# Substitutions in a minibinder against Meretrix lusoria lysozyme

The starting design was a helical, 91-residue minibinder that laid mainly its first and third helices against lysozyme from the clam Meretrix lusoria. Structures and outcomes alike were computed, with nothing measured at the bench.

Target sequence: FAGGIVSQRCLSCICKMESGCRNVGCKMDMGSLSCGYFQIKEAYWIDCGRPGSSWKSCAASSYCASLCVQNYMKRYAKWAGCPLRCEGFAREHNGGPRGCKKGSTIGYWNRLQKISGCHGVQ

Starting design: SERREELRAALAAFLEAEDELEDALEMLRSYLRARMALESGAPEEAGPNAEETGSPEFAEFLAIRLRRALRRHPGAEERIEEVLREHRRRQ

In silico complex, binder last:
Amino acid sequence: FAGGIVSQRCLSCICKMESGCRNVGCKMDMGSLSCGYFQIKEAYWIDCGRPGSSWKSCAASSYCASLCVQNYMKRYAKWAGCPLRCEGFAREHNGGPRGCKKGSTIGYWNRLQKISGCHGVQ
Amino acid sequence: SERREELRAALAAFLEAEDELEDALEMLRSYLRARMALESGAPEEAGPNAEETGSPEFAEFLAIRLRRALRRHPGAEERIEEVLREHRRRQ
Repeated sequence: FAGGIVSQRCLSCICKMESGCRNVGCKMDMGSLSCGYFQIKEAYWIDCGRPGSSWKSCAASSYCASLCVQNYMKRYAKWAGCPLRCEGFAREHNGGPRGCKKGSTIGYWNRLQKISGCHGVQ
Repeated sequence: SERREELRAALAAFLEAEDELEDALEMLRSYLRARMALESGAPEEAGPNAEETGSPEFAEFLAIRLRRALRRHPGAEERIEEVLREHRRRQ
């Protein structure tokens, strides 16, 4: 995975939560496609600076998709007032730029923590 | 029924677009507050991240989000103009 403000353990846990940490292709979610290891939407890929050659090719690469996650959290987490640890980052990934402040993302964070090795992940 | 599933999909798409617009509007408000504070020499009034939030880099991200909201939400232009009017009243 790419390095940055999101820890490698946190990236692993988000990856597992989203796809079992596999390239699962694209799935329809809330009216648009979410793709790859981190289930990234095209809008998210644009927001993270369009790494790689295309949205779907980046989402299909664990390195490129994790770089997109790093860029997204660097862009939005501080602005939103998130805790700068996995709780904040996972909820941002689930709920968008203000996800760490939305009650609807608490369930996602709780489910992520039930994954083996992910309890209390920083 | 097929019509019921189409309605559920349309509602889900609408709710996602509305949520995206609300995020973009809050980014716009944050940017304007940060710019005002930086230009007046009082960055602490805009919060701890005023220099980052008022930066050209943040403005680029804001522009991307505003353009996307304008494409996806028919009321976005009016909502953006309301934020701009409210900002002008505070000056």

On binder helix 1, E16, D19 and D23 formed salt bridges with the target's K41, R98 and K102, while binder E26, M27 and S30 gathered around target W79. Helix 3 covered target D47, R75 and Y76, and helix 2 reached target K78. This design was the first lead, and each variant was built on the lead of the moment.

## S30I

Binder S30, on helix 1, lay against target W79 and hydrogen-bonded to it. The S30I variant looked like a far worse binder than the current lead in the prediction. No reliable pose emerged; isoleucine cannot make that hydrogen bond, and its branched shape may have crowded the ring.

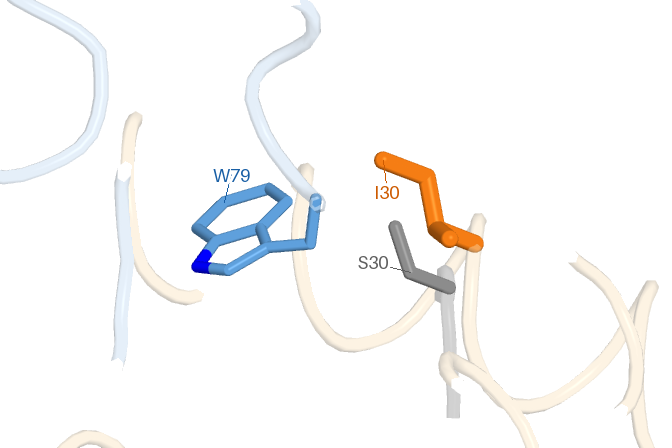
S30I beside target W79, with the old side chain gray, the new one orange and target residues blue. Only one of the repeated predictions is pictured each time, with dashes for its possible hydrogen bonds; some don't hold up in repeat predictions, and the text doesn't count them.

## E26Y, R65I and R68W

Binder E26 touched target W79 and R98, while R65 and R68 on helix 3 both paired with target D47. Following these substitutions, the binder was predicted to bind far more weakly. Its placement was uncertain. Removing both arginines plausibly hurt, but no substitution was isolated.

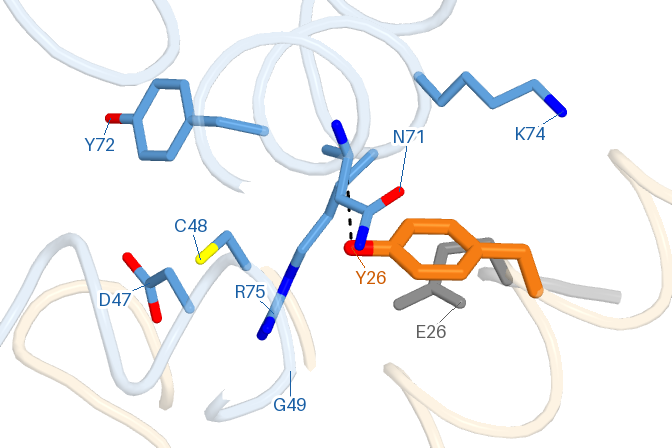
E26Y, with the old binder laid onto the new pose, and target residues including D47, Y72 and R75.

## E26P

Binder E26 rested on target W79 and R98 from within helix 1. If E26P were made, binding would probably be severely compromised. The model found no dependable pose. Proline lacks a backbone amide hydrogen and may have distorted the helix.

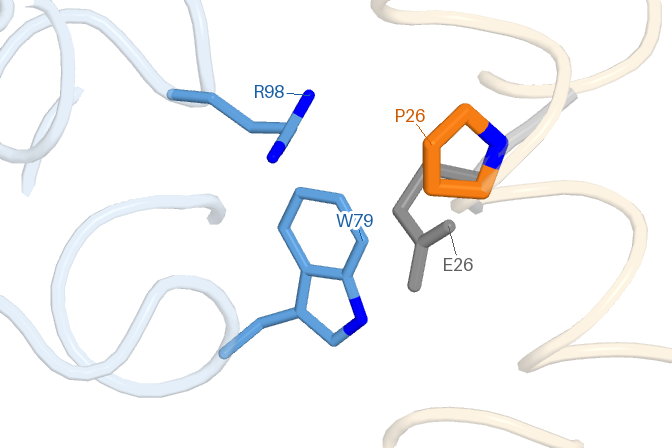
E26P with target W79 and R98.

## N49M, F61I and E81R

Binder N49 hydrogen-bonded to the backbone of target K78, F61 leaned on target R75, and E81 on helix 4 had no lasting contact. The variant was predicted to perform like the current lead, which stayed. In a shifted pose, M49 grazed target K74 and K78, and I61 met target I46, D47 and R75. A salt bridge gained with target R50 may have offset one lost with K102.

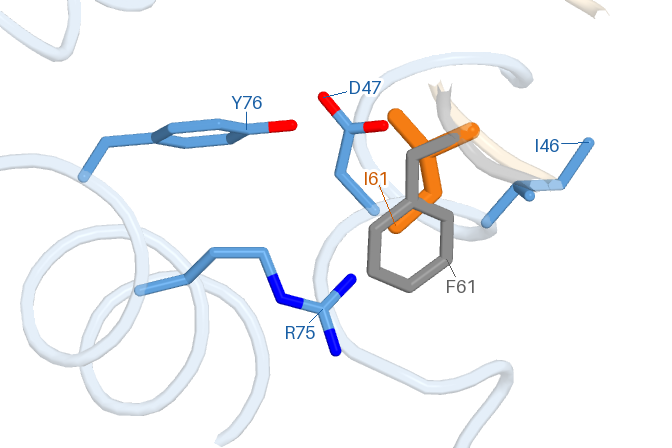
F61I, with the old binder laid onto the new pose, and target I46, D47, R75 and Y76.

## F61I

Binder F61, lying against target R75 from helix 3, was now changed alone. The modelled variant looked neither better nor worse than the current lead and was not kept. I61 still touched R75, suggesting that this contact did not need an aromatic ring.

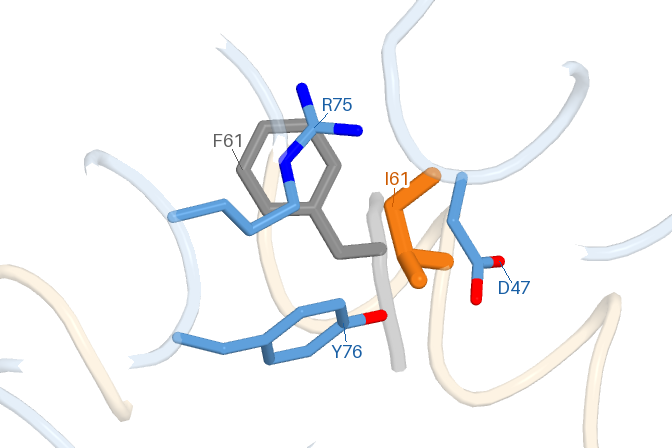
F61I with target D47, R75 and Y76.

## D23W, M27I and S30L

On helix 1, D23 paired with target R98 and K102, M27 touched target Y76 and W79, and S30 hydrogen-bonded to that tryptophan. Following these substitutions, predicted binding was far weaker. There was no trustworthy pose. Lost charge pairing and added bulk were both possible causes.

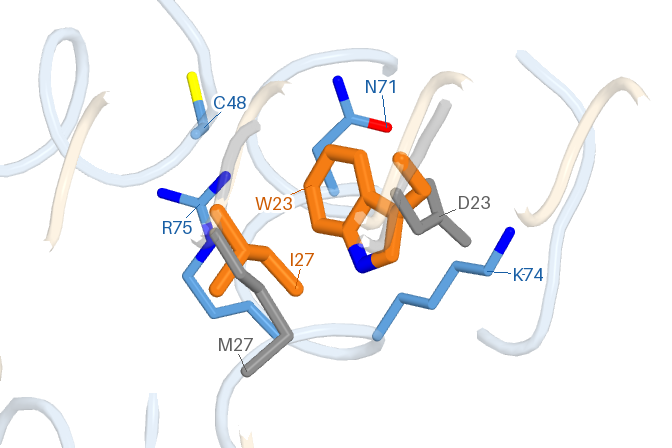
D23W and M27I, with the old binder laid onto the new pose, and target C48, N71, K74 and R75.

## F61Q

Glutamine replaced the binder ring resting on target R75. If F61Q were made, binding would probably be about the same, so the lead stood. Q61 kept the contact and added a hydrogen bond to R75, perhaps balancing polar contacts lost with target D47, K78 and K102.

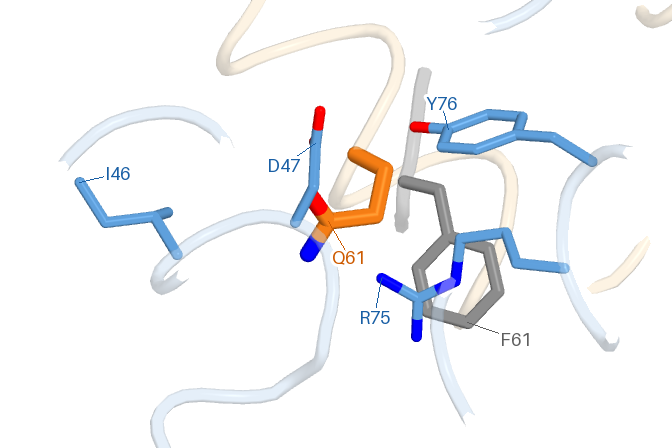
F61Q with target I46, D47, R75 and Y76.

## D19Q

Binder D19, on helix 1, formed a salt bridge with target K102. With D19Q, the binder was predicted to underperform the current lead. It could not be placed reliably. The negative charge probably helped near this basic patch, although other variants that kept D19 had lost the bridge itself without evident cost.

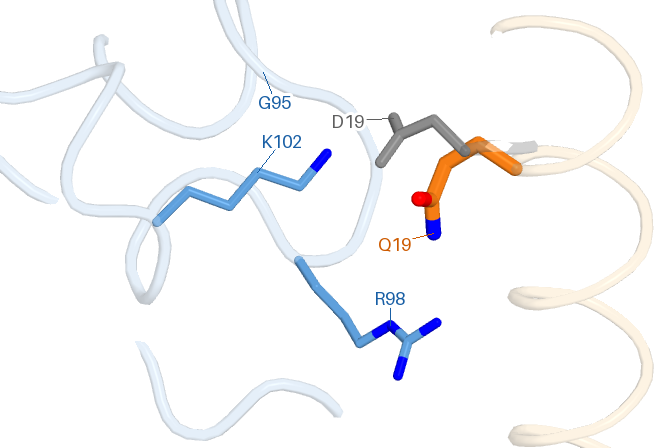
D19Q with target G95, R98 and K102.

## M27Y, S30M, F58M and F61W

Binder M27, S30 and F58 all touched target W79, and F61 touched target R75. The modelled variant looked no better or worse than the current lead and was set aside. The pose shifted: Y27 reached target W79, P97 and R98, M58 and W61 met W79, and binder M30 only brushed it. The new packing may have compensated for the serine's lost hydrogen bond.

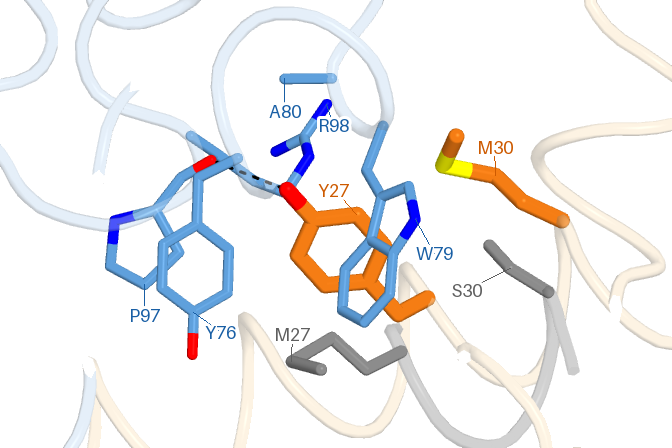
M27Y and S30M with target Y76, W79, A80, P97 and R98.

## I64E

Binder I64, on helix 3, only skimmed target I46 and D47. Following I64E, the binder was predicted to bind more strongly and became the current lead. E64 formed a salt bridge with target R75, which likely outweighed the loss of binder D23's bridge to target K102.

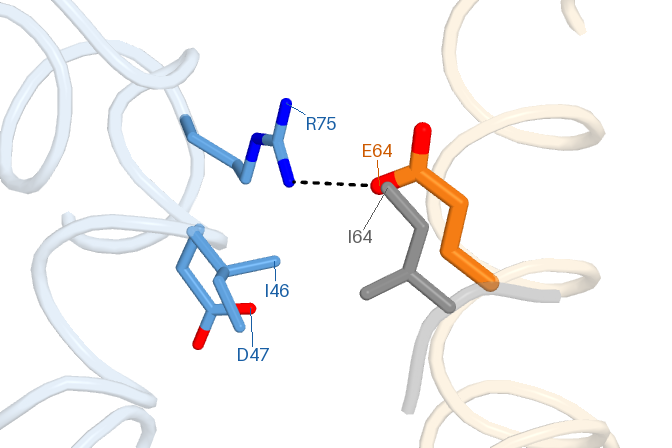
I64E with target I46, D47 and R75.

## E26D, S30R, E64Y and E78R

Binder E26 and S30 flanked target W79, E64 paired with target R75, and E78 had no stable partner. If these substitutions were made, binding would probably be badly compromised. No convincing pose remained. Adding arginine and removing glutamate near basic target residues may have contributed.

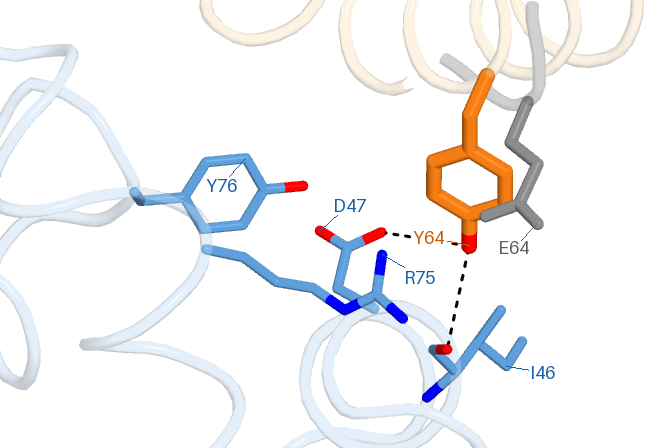
E64Y with target I46, D47, R75 and Y76.

## S1G, A9E, A24T and F61I

Binder S1, A9 and A24 made no consistent target contact, while F61 touched target R75. The variant was predicted to outperform the current lead, and all four substitutions were carried forward. I61 touched target R75 and Y76, binder D23 regained target K102, and E64 switched from target R75 to R50. The other three positions still made no steady contact, and F61I alone had been neutral earlier, so the source of the gain was unclear.

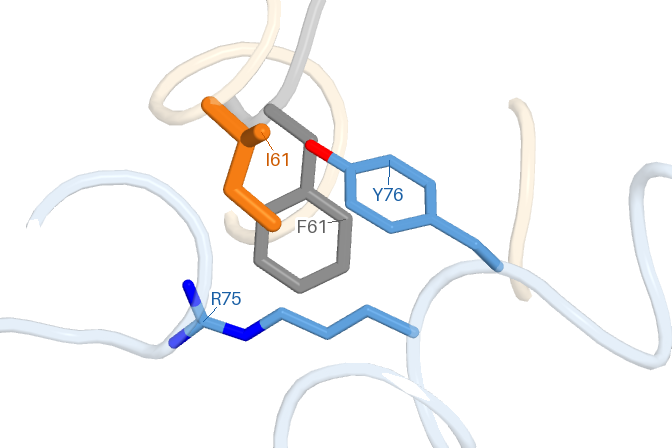
F61I with target R75 and Y76.

## N49M, E52L and E77L

On helix 2, N49 hydrogen-bonded to the backbone of target K78 and E52 grazed that lysine; binder E77 had no regular contact. The modelled variant looked like a better binder than the current lead and replaced it. Binder M49 and P48 settled against target W79 as F58 left it, and L52 brushed target R75. Nonpolar cover for the tryptophan may have helped, though no substitution could be credited alone.

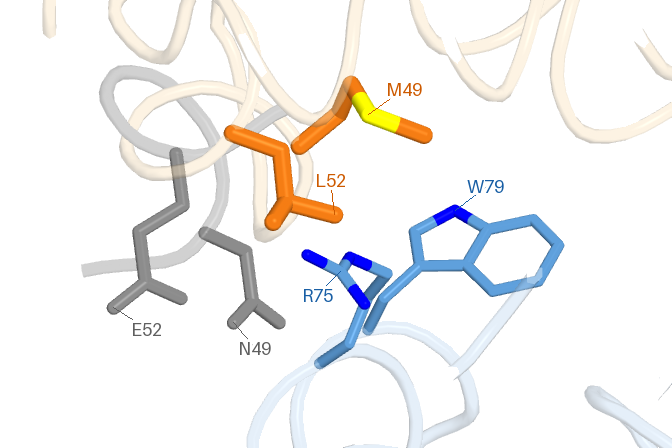
N49M and E52L, with the old binder laid onto the new pose, and target R75 and W79.

## A13M

Binder A13, on helix 1, scarcely reached target M30 and G31. Following A13M, predicted binding was slightly weaker, and the lead was unchanged. M13 pressed against target G31, but binder E16 lost its packing with target M30, possibly a poor exchange.

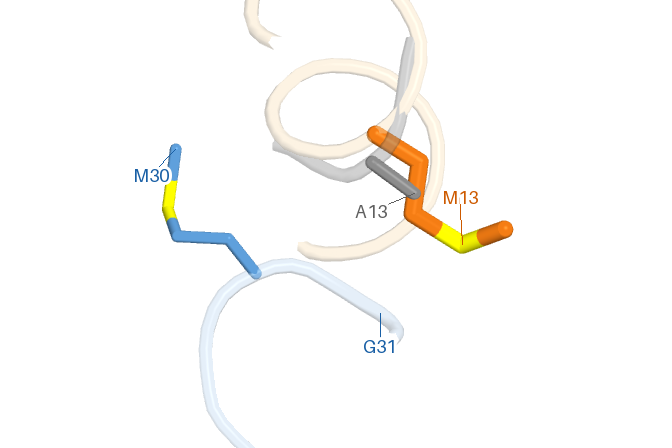
A13M with target M30 and G31.

## M27I

Binder M27 sat among target Y76, W79 and P97. If M27I were made, binding would probably be improved, so this variant became the current lead. I27 kept the same partners, while binder P48 gained contact with target K78 and E64 with target I46. The less flexible isoleucine may have seated the helix better on this nonpolar patch.

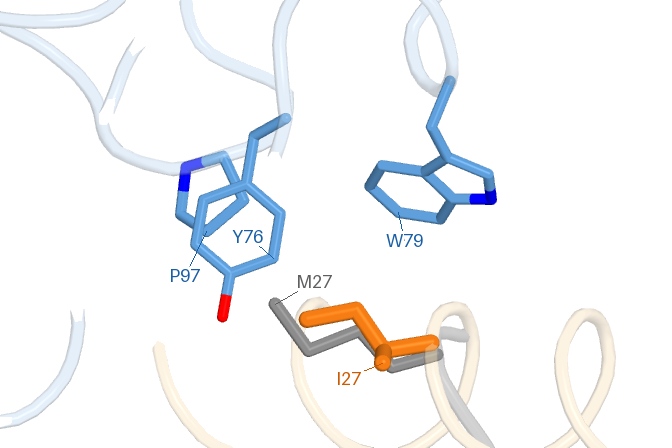
M27I with target Y76, W79 and P97.

## I27M, M36T, F58L and E64L

Binder I27 touched target Y76, W79 and P97, F58 touched target R75 and Y76, and E64 touched target I46; M36 had no steady partner. The variant was predicted to underperform the current lead by a wide margin. M27 missed P97, L58 lost steady contact, and L64 only grazed target R50. Thinner packing along both helices was a likely cause.

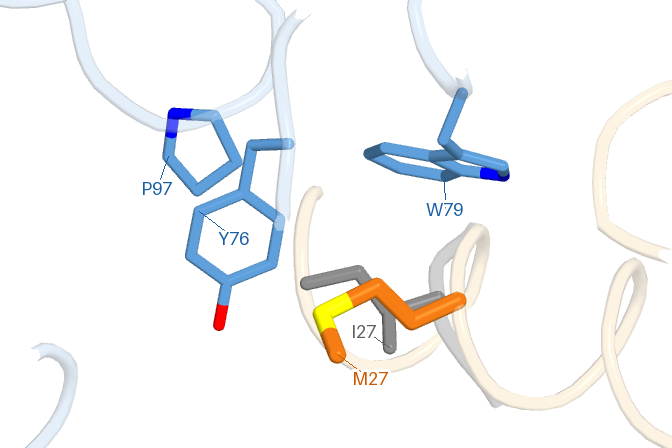
I27M with target Y76, W79 and P97.

## I27M, R33H and G75E

Binder I27 lay against target Y76, W79 and P97, whereas R33 and G75 had no persistent contacts. The modelled variant looked like a worse binder than the current lead. M27 kept all three partners, but the P48 and E64 contacts that had arrived with isoleucine disappeared. This fitted a preference for I27, although the other substitutions may have contributed.

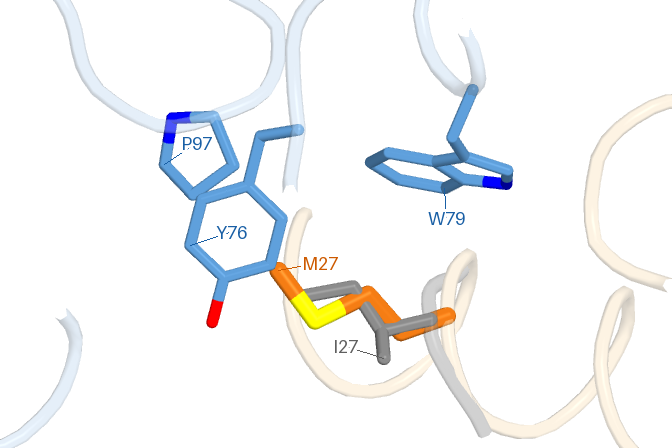
I27M with target Y76, W79 and P97.

## The best design

The best design carried S1G, A9E, A24T, M27I, N49M, E52L, F61I, I64E and E77L. It was predicted to bind far better than the start, with a confidently modelled interface.

Final sequence: GERREELREALAAFLEAEDELEDTLEILRSYLRARMALESGAPEEAGPMAELTGSPEFAEILAERLRRALRRHPGALERIEEVLREHRRRQ

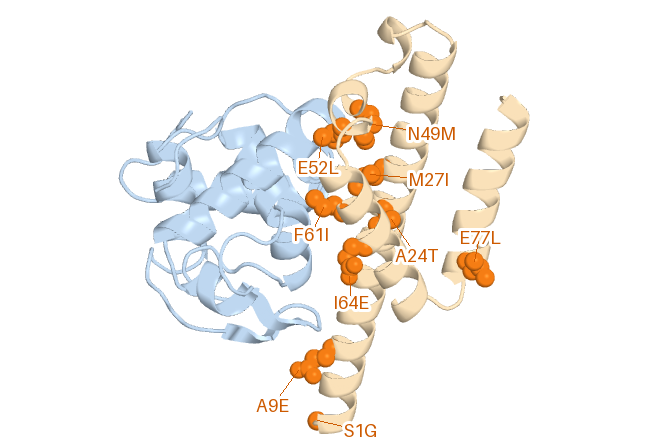
The whole final complex, with the target pale blue, the binder pale orange and side chains that differ from the start as orange spheres.

## What this target wants from a binder

The predictions favored a nonpolar center bordered by complementary charges. At the center, binder I27 fitted against target Y76, W79 and P97, while E26, a small hydrogen-bonding S30 and nonpolar P48 and M49 surrounded the tryptophan. Acidic residues at binder positions 16, 19 and 23 met target K41, R98 and K102.

On helix 3, the favored design paired E57 with target R75 and R65 with target D47, and kept aromatic F58 against target R75 and Y76. Glutamate was preferred at binder position 64, although its partner varied, while position 61 tolerated several kinds of side chain.

The predictions argued against proline within helix 1, isoleucine at position 30, neutralizing D19 and, mildly, methionine at position 13. Less certainly, because the substitutions came in groups, they also disfavored replacing the charged binder residues at 23, 64, 65 and 68 with hydrophobic ones.